User: How does a nanobody grip a surface where oily side chains lie among lysines and arginines? The target is the protein component of ribonuclease P.

Target sequence: MLAKKYRLAKEKDFKKIIASGRSFFSPSFRLRYLATNLDFSRLAVIVSAKISKKATVRNRLKRQMREIIRLNLKQIKPGYDILVYFKNQALGKDYHELEQEFISALKKLRLV

Starting nanobody: QVQLQESGGGLVQAGDSLRLSCTTSGSGFLLLAMGWFRQAPGEEREFGASIFFDGDTDYADSVKGRFTISRDNAKNTVYLQMNSLKAEDTAVYYCAAVSILDAVDDDEYKYWGQGTQVTVSS

In silico complex, binder last:
């Protein structure tokens, strides 16, 4: 579980990242990110109903990604708001596959 | 308290085009993921198309290439452009929405319109 400090949660902050953020496409998820003046980064994870109608499946995917983020948080470059939302292809992947894809995306964006 | 209003349904012939509109209330539109679902008589409601708050789209295989979802943030409106309509596209079409604030908390599509009838005659 991410500590509250590292969670992107406020409506005004979502408005900023939606309006001015940049996107990175990955097979299992899409990252949207925006530089901030904070000395840490904040993240939010979204799983839409179209991926699965079962809340248990969506909750499991969210828990997996939150744990991946938590374990790699120290490597993530400070000063960014990052929104991760899952695509349908995530359903076929395990924790290790999702972690590898996430870290690869961050390296490509120079956020690690 | 998102309110959705569909319009643009009607009776058309196979091969025709039709554009559906879904207008939302208020300043919350930018934070909405939105979709179109449809329900033929005697069938379960099925996914047609979706557009996320950042413009990303997805389509059911049955409509891919023929239907295009788009959004106009200035008008708080989502459109479904339906081309090359077939008899099997006959259904009540529903607009649906979920706020990003709710989607972070694992909510499903929470808000639904009343539906608009699309009938495609052969």
């Amino acid at each position: 579980m991410l500590a509250k400090k590292y969670r992107l949660a406020k409506e005004k902050d979502f408005k900023k990242i939606i309006a001015s953020g940049r996107s990175f496409f990955s097979p299992s998820f899409r990252l949207r990110y925006l530089a901030t003046n904070l000395d840490f980064s904040r993240l939010a994870v979204i799983v839409s109903a179209k991926i699965s109608k079962k809340a248990t499946v969506r909750n499991r995917l969210k828990r997996q990604m939150r744990e991946i983020i938590r374990l790699n948080l120290k490597q993530i470059k400070p000063g960014y708001d990052i929104l991760v939302y899952f695509k349908n292809q995530a359903l076929g992947k395990d924790y290790h596959e999702l972690e590898q894809e996430f870290i690869s995306a961050l390296k490509k964006l120079r956020l690690v | 308290q998102v309110q959705l209003q569909e319009s643009g349904g009607g009776l058309v012939q196979a091969g025709d085009s039709l554009r559906l509109s879904c207008t939302t209330s208020g300043s919350g539109f930018l934070l909405l993921a939105m979709g179109w679902f449809r329900q033929a008589p005697g069938e379960e409601r099925e996914f047609g198309a979706s557009i996320f708050f950042d413009g990303d789209t997805d389509y059911a295989d049955s409509v891919k290439g023929r239907f295009t979802i788009s959004r106009d943030n200035a008008k708080n409106t989502v459109y479904l452009q339906m081309n090359s309509l077939k008899a099997e596209d006959t259904a009540v079409y529903y607009c649906a929405a979920v706020s990003i604030l709710d989607a972070v908390d694992d909510d499903e599509y929470k808000y639904w319109g009343q539906g608009t009838q699309v009938t495609v005659s052969s």

Advisor: It has to cover the nonpolar parts while leaving nearby charges with water or a polar partner. All structures and outcomes here are computed, not measured. Numbering runs sequentially along each chain, with no antibody scheme, and each design is compared with the template, the best design so far.

User: Binder V104, in CDR3, touches target F14 and I46, and its backbone hydrogen-bonds to target R66. Say whether V104I raises binding.

Advisor: It doesn't; predicted binding is flat, so the template stays. Isoleucine keeps the target F14 and R66 contacts, loses I46 and adds a backbone bond to target K62, perhaps an even trade.

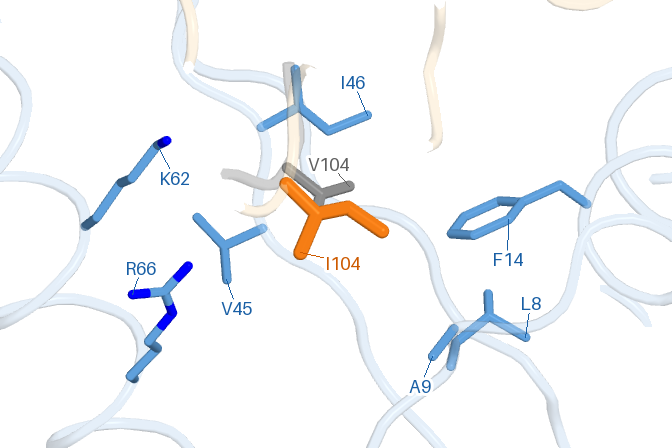
V104I near target F14, I46, K62 and R66, with the old side chain gray, the new one orange and target residues blue. Only one of the repeated predictions is pictured each time, with dashes for its possible hydrogen bonds; the text counts only contacts that most of the models share.

User: Binder D105 only grazes target K62. Is the D105Q design a stronger or weaker binder than the template?

Advisor: Neither; it is predicted to be about on par and is not kept. The glutamine's backbone bonds to target K62, and binder D54 gains a salt bridge to target R32, without evident benefit.

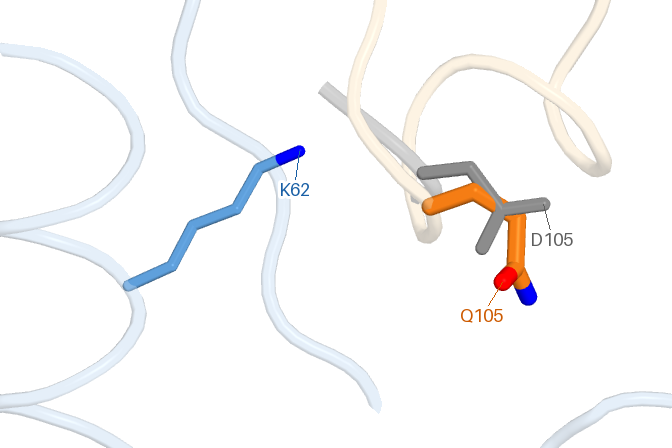
D105Q beside target K62.

User: Binder L101 rests against target E11 and F14. Would L101Y hurt how this binder sticks?

Advisor: Yes, it's predicted to hurt badly. No reliable placement emerges, so contacts cannot explain the loss, though the larger ring may fit poorly in this template.

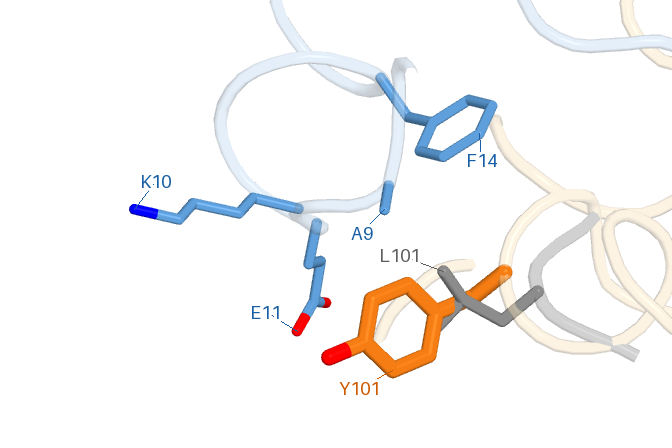
L101Y near target E11 and F14.

User: Binder D106 lies against target K62 and forms a salt bridge with it. Does D106P strengthen or weaken the complex?

Advisor: It weakens the modelled complex, and the binding geometry is uncertain. Proline removes the charge and constrains the backbone, and either could be responsible.

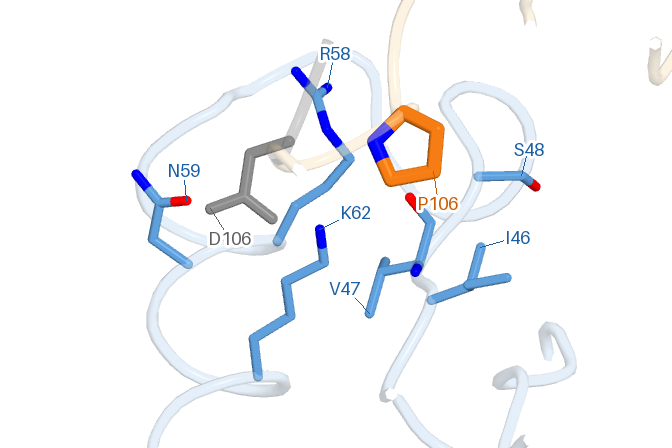
D106P laid onto the template's pose, near target R58, N59 and K62.

User: Binder I100 touches target F14, I46 and L83, binder A103 bonds through its backbone to target K62, and binder E108 pairs with target R58. Any binding penalty from I100P, A103G and E108S together?

Advisor: Yes, a predicted penalty, with no dependable structure. Less nonpolar bulk, altered loop flexibility and a missing charge are all plausible causes.

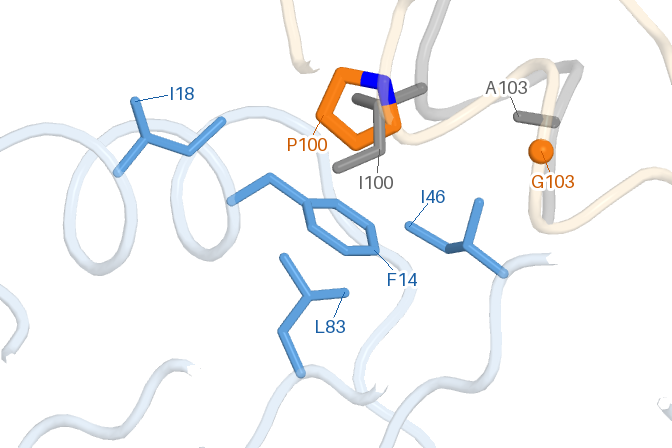
I100P and A103G with target F14, I18, I46 and L83.

User: Binder A33, in CDR1, has no lasting contact, A103 has that backbone bond, and D107 skims target R58. Say whether combining A33E, A103L and D107S raises binding.

Advisor: It does, by a large predicted margin, and this design becomes the template. E33 hydrogen-bonds to target S48 and the backbone of A49. L103 keeps its bond and covers target I46. S107 lies against target R58 and bonds to K62 and the backbone of V47. Binder L31 also reaches target I18. Engaging this stretch of the target more fully probably helps, but no single edit can take the credit.

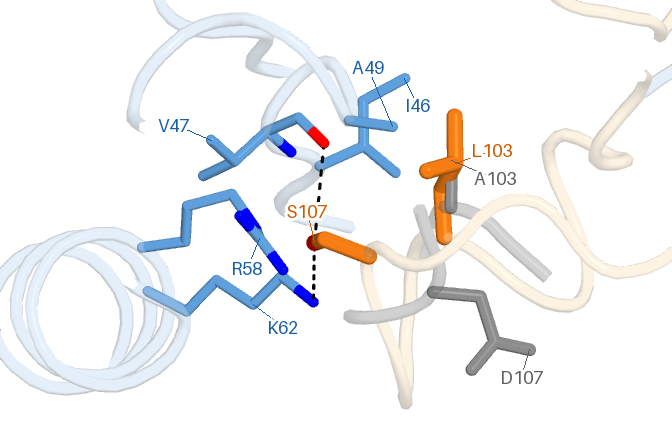
A103L and D107S with target I46, V47, R58 and K62.

User: Binder D54 forms a salt bridge with target R30, and touches and hydrogen-bonds to Y85. Binder V104 bonds through its backbone to target R66, while D105 grazes target K62. Is the design with D54N, V104W and D105L stronger or weaker?

Advisor: Much weaker, by prediction. N54 retains only the bond to target Y85. W104 keeps its bond and reaches target R7, A44 and V45, L105 stays marginal, and binder L31 leaves target I18. The lost salt bridge or the bulky tryptophan could be to blame.

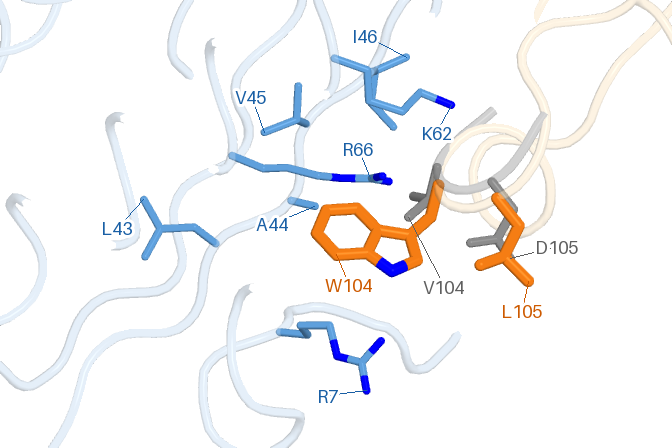
V104W and D105L with target R7, A44, V45, K62 and R66.

User: Binder I100 sits against target F14, I46 and L83, L103 against target I46, and Y109 against target A49 and K50. Would I100V, L103V and Y109L together hurt binding?

Advisor: Yes, they're expected to hurt a great deal. Shrinking all three side chains may leave gaps, but there is no trustworthy pose to check that against.

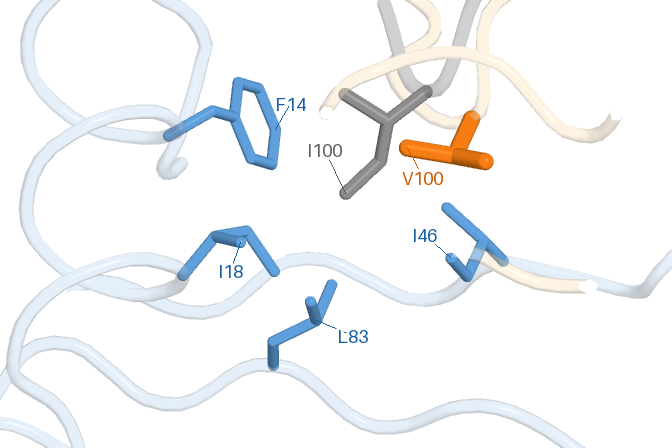
I100V laid onto the template's pose, with target F14, I18, I46 and L83.

User: With binder I100 on that same nonpolar patch, does I100T alone strengthen or weaken the complex?

Advisor: It sharply weakens the predicted complex, and the binder shifts. T100 makes only a backbone bond to target K62. Binder L30 moves onto target E11 and F14, binder L31 loses target K15 and I18, and binder F47 loses target K50. A hydroxyl probably suits the oily patch poorly, since burying it costs bonds to water.

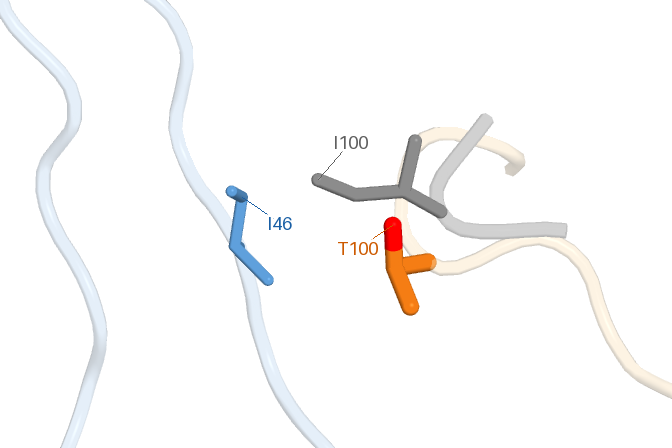
I100T near target I46, with the old binder laid onto the new pose.

User: Binder E33 bonds to target S48 and A49, L103 covers target I46, and E108 pairs with target R58. Any penalty from E33Y, L103M and E108W?

Advisor: None predicted, and no bonus either, so the template stands. Y33 bonds to target S48 and Y85, M103 keeps leucine's contacts, and W108 swaps the salt bridge for packing along target A49, S52, K53 and R58. Binder E44 pairs with target K53, but binder D54 loses its bond to target Y85. Gains and losses may cancel.

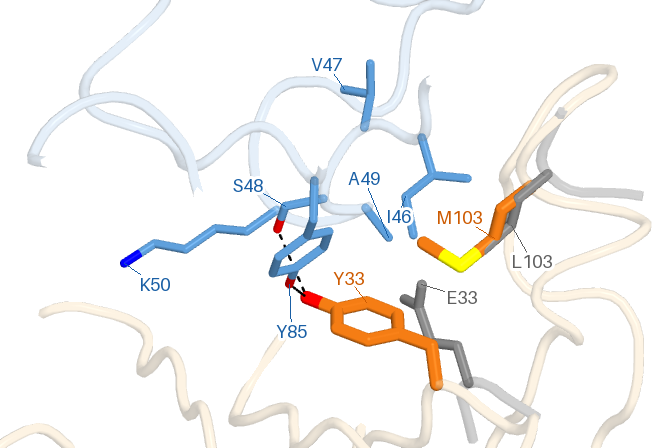
L103M and E33Y with target I46, S48, A49 and Y85.

User: Binder F29 has no stable contact, L30 touches target I18, and F52, in CDR2, touches target I46, S48 and Y85. Say whether F29S, L30F and F52L raise binding.

Advisor: They don't; they lower predicted binding. S29 remains unengaged and F30 still meets target I18. L52 keeps target Y85 but exchanges I46 and S48 for R30, and binder D54 loses its bond to target Y85. Losing the ring at 52 may matter, though this design does not isolate it.

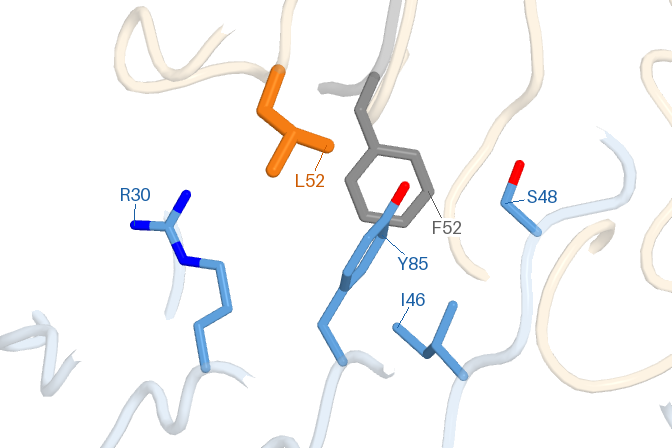
F52L with target R30, I46, S48 and Y85.

User: Binder L103 covers target I46 and bonds through its backbone to target K62. Is L103M alone stronger or weaker than the template?

Advisor: Stronger in the prediction, and it becomes the template. M103 still covers target I46, while the backbone bond to target K62 passes to binder D105. Some packing disappears, including binder I100 against target L83, so the contacts don't explain the gain. Flexible, unbranched methionine may simply settle more comfortably.

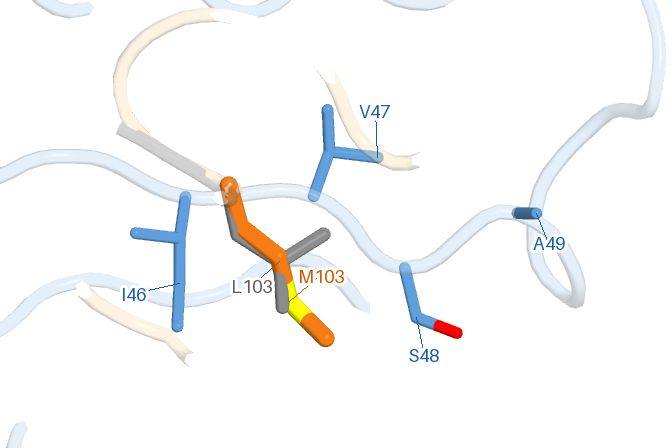
L103M with target I46, V47, S48 and A49.

User: Binder L31 nestles against target F14, K15 and I18. Would L31Y hurt how the binder sticks?

Advisor: Yes, it's predicted to hurt severely. Tyrosine keeps target K15 and I18 but loses F14, and binder F52 comes away from target S48. This helical face seems to accommodate leucine better than a long ring with a polar tip.

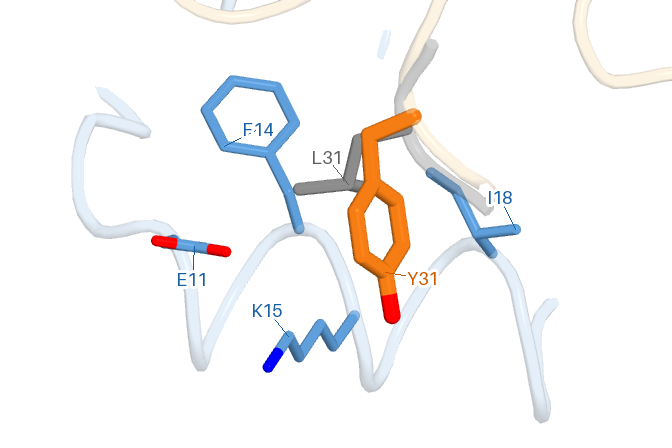
L31Y with target F14, K15 and I18.

User: Binder S27, in CDR1, hydrogen-bonds to target E11. Does S27H strengthen or weaken the complex?

Advisor: It is expected to do neither, so serine stays. Histidine only brushes target E11 and K15, while binder L30 gains contact with target I18. The serine's bond is probably minor or easily offset.

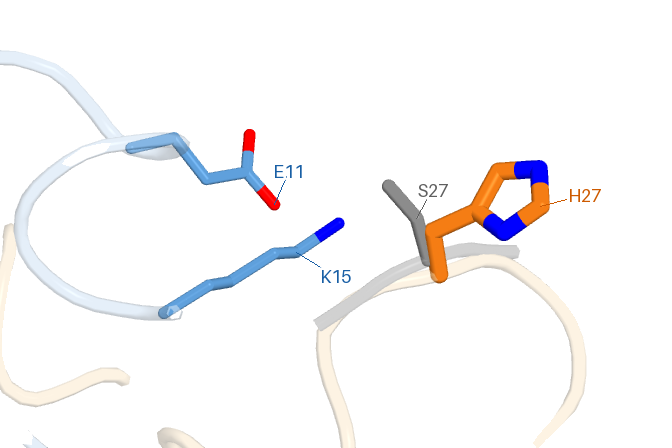
S27H with target E11 and K15.

User: Binder S107 bonds to the backbone of target V47 and lies against target R58. Any binding penalty from S107T?

Advisor: Yes, a computed penalty. Threonine holds no steady contact, and binder D105 loses its bond to target K62, despite some new packing elsewhere. The added methyl group may keep the hydroxyl from reaching the target's backbone.

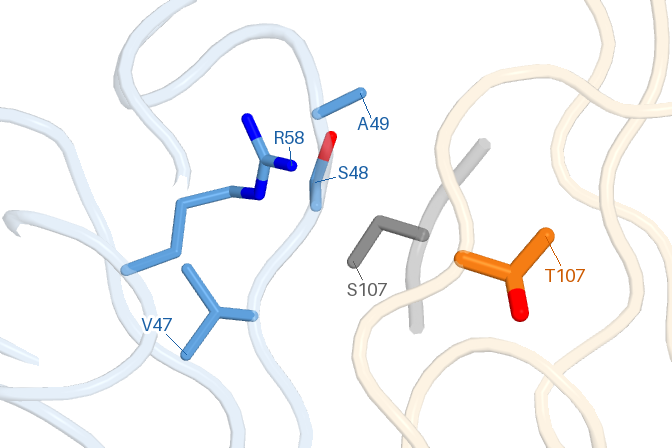
S107T with target V47, S48, A49 and R58.

User: Binder F52 touches target S48 and Y85, I100 touches target F14, I18 and I46, and L101 touches target E11 and F14. Say whether F52N, I100L and L101Y raise binding.

Advisor: They don't; modelled binding falls. N52 hardly reaches target K50 and Y85. L100 keeps its partners and adds target Y85, while Y101 keeps its own and hydrogen-bonds to target E11. Binder D54 loses its bond to target Y85, and binder D56 its salt bridge to target K87. Lost packing at 52 is one suspect, as is Y101, which fares poorly alone in the starting design.

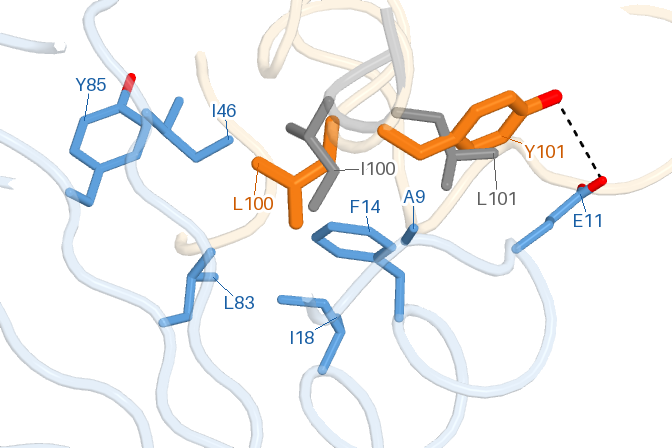
I100L and L101Y with target E11, F14, I18, I46 and Y85.

User: With binder F52 again starting against target S48 and Y85, is the F52P design stronger or weaker?

Advisor: Far weaker, according to the prediction. Proline touches only target Y85, and the same links from binder D54 and D56 disappear. Phenylalanine likely both covers the target and helps position those aspartates, although proline may also distort the loop.

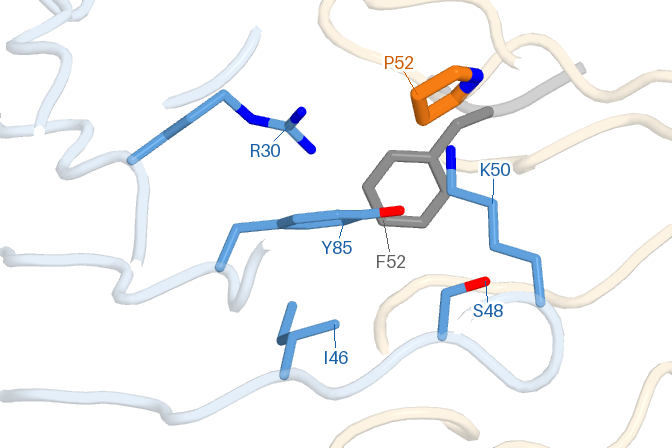
F52P with target R30, S48 and Y85.

User: Binder I100 meets target F14, I18 and I46. Would I100V alone hurt binding?

Advisor: No real effect is predicted, and the template stays. Valine reaches the same residues. Its similarly shaped but polar counterpart, threonine, fares badly on the previous template, suggesting that nonpolar character matters more than one carbon. The loss with I100V, L103V and Y109L may therefore stem from the other edits or their combination.

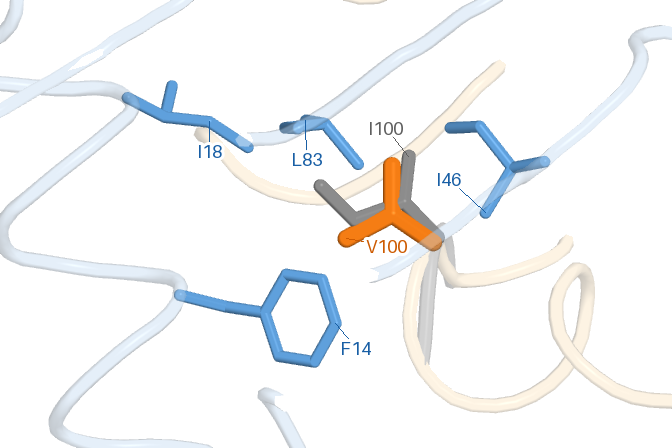
I100V with target F14, I18, I46 and L83.

User: Which design comes out best overall?

Advisor: The one carrying A33E, A103M and D107S relative to the start. It is predicted to bind far better than the starting nanobody, with moderate confidence in its interface.

Final sequence: QVQLQESGGGLVQAGDSLRLSCTTSGSGFLLLEMGWFRQAPGEEREFGASIFFDGDTDYADSVKGRFTISRDNAKNTVYLQMNSLKAEDTAVYYCAAVSILDMVDDSEYKYWGQGTQVTVSS

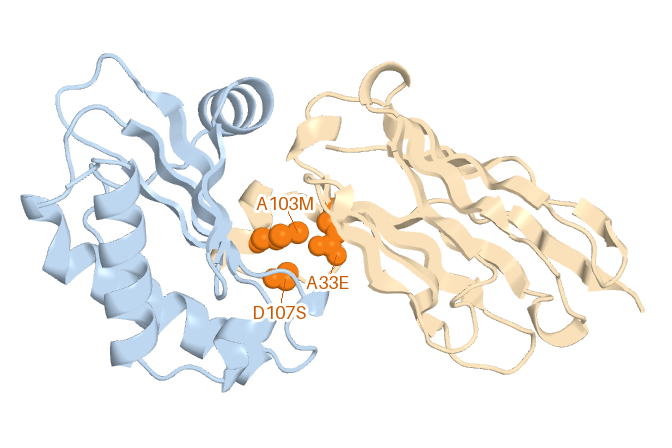
The whole final complex, with the target pale blue, the binder pale orange and side chains that differ from the start as orange spheres.

User: What does this target want from a binder?

Advisor: The predictions favor aliphatic side chains over target F14, I18 and I46: leucine at binder 31 and 101, isoleucine or valine at 100, and methionine ahead of leucine at 103. Beside them, they favor phenylalanine at binder 52 against target S48 and Y85.

Around that core, they favor a small serine at binder 107 for the backbone of target V47, and a hydrogen-bonding residue at binder 33 for target S48, though 33 is never varied alone. Binder D54, D56 and E108 complement target R30, K87 and R58, but their individual worth is unresolved, and E108 is replaceable in one combination.

They disfavor tyrosine at binder 31 or 101, polar threonine at 100, threonine's extra branch at 107, and proline in place of F52 or D106. Extra contacts alone do not assure better predicted binding; each side chain's shape and polarity have to suit the surface it meets.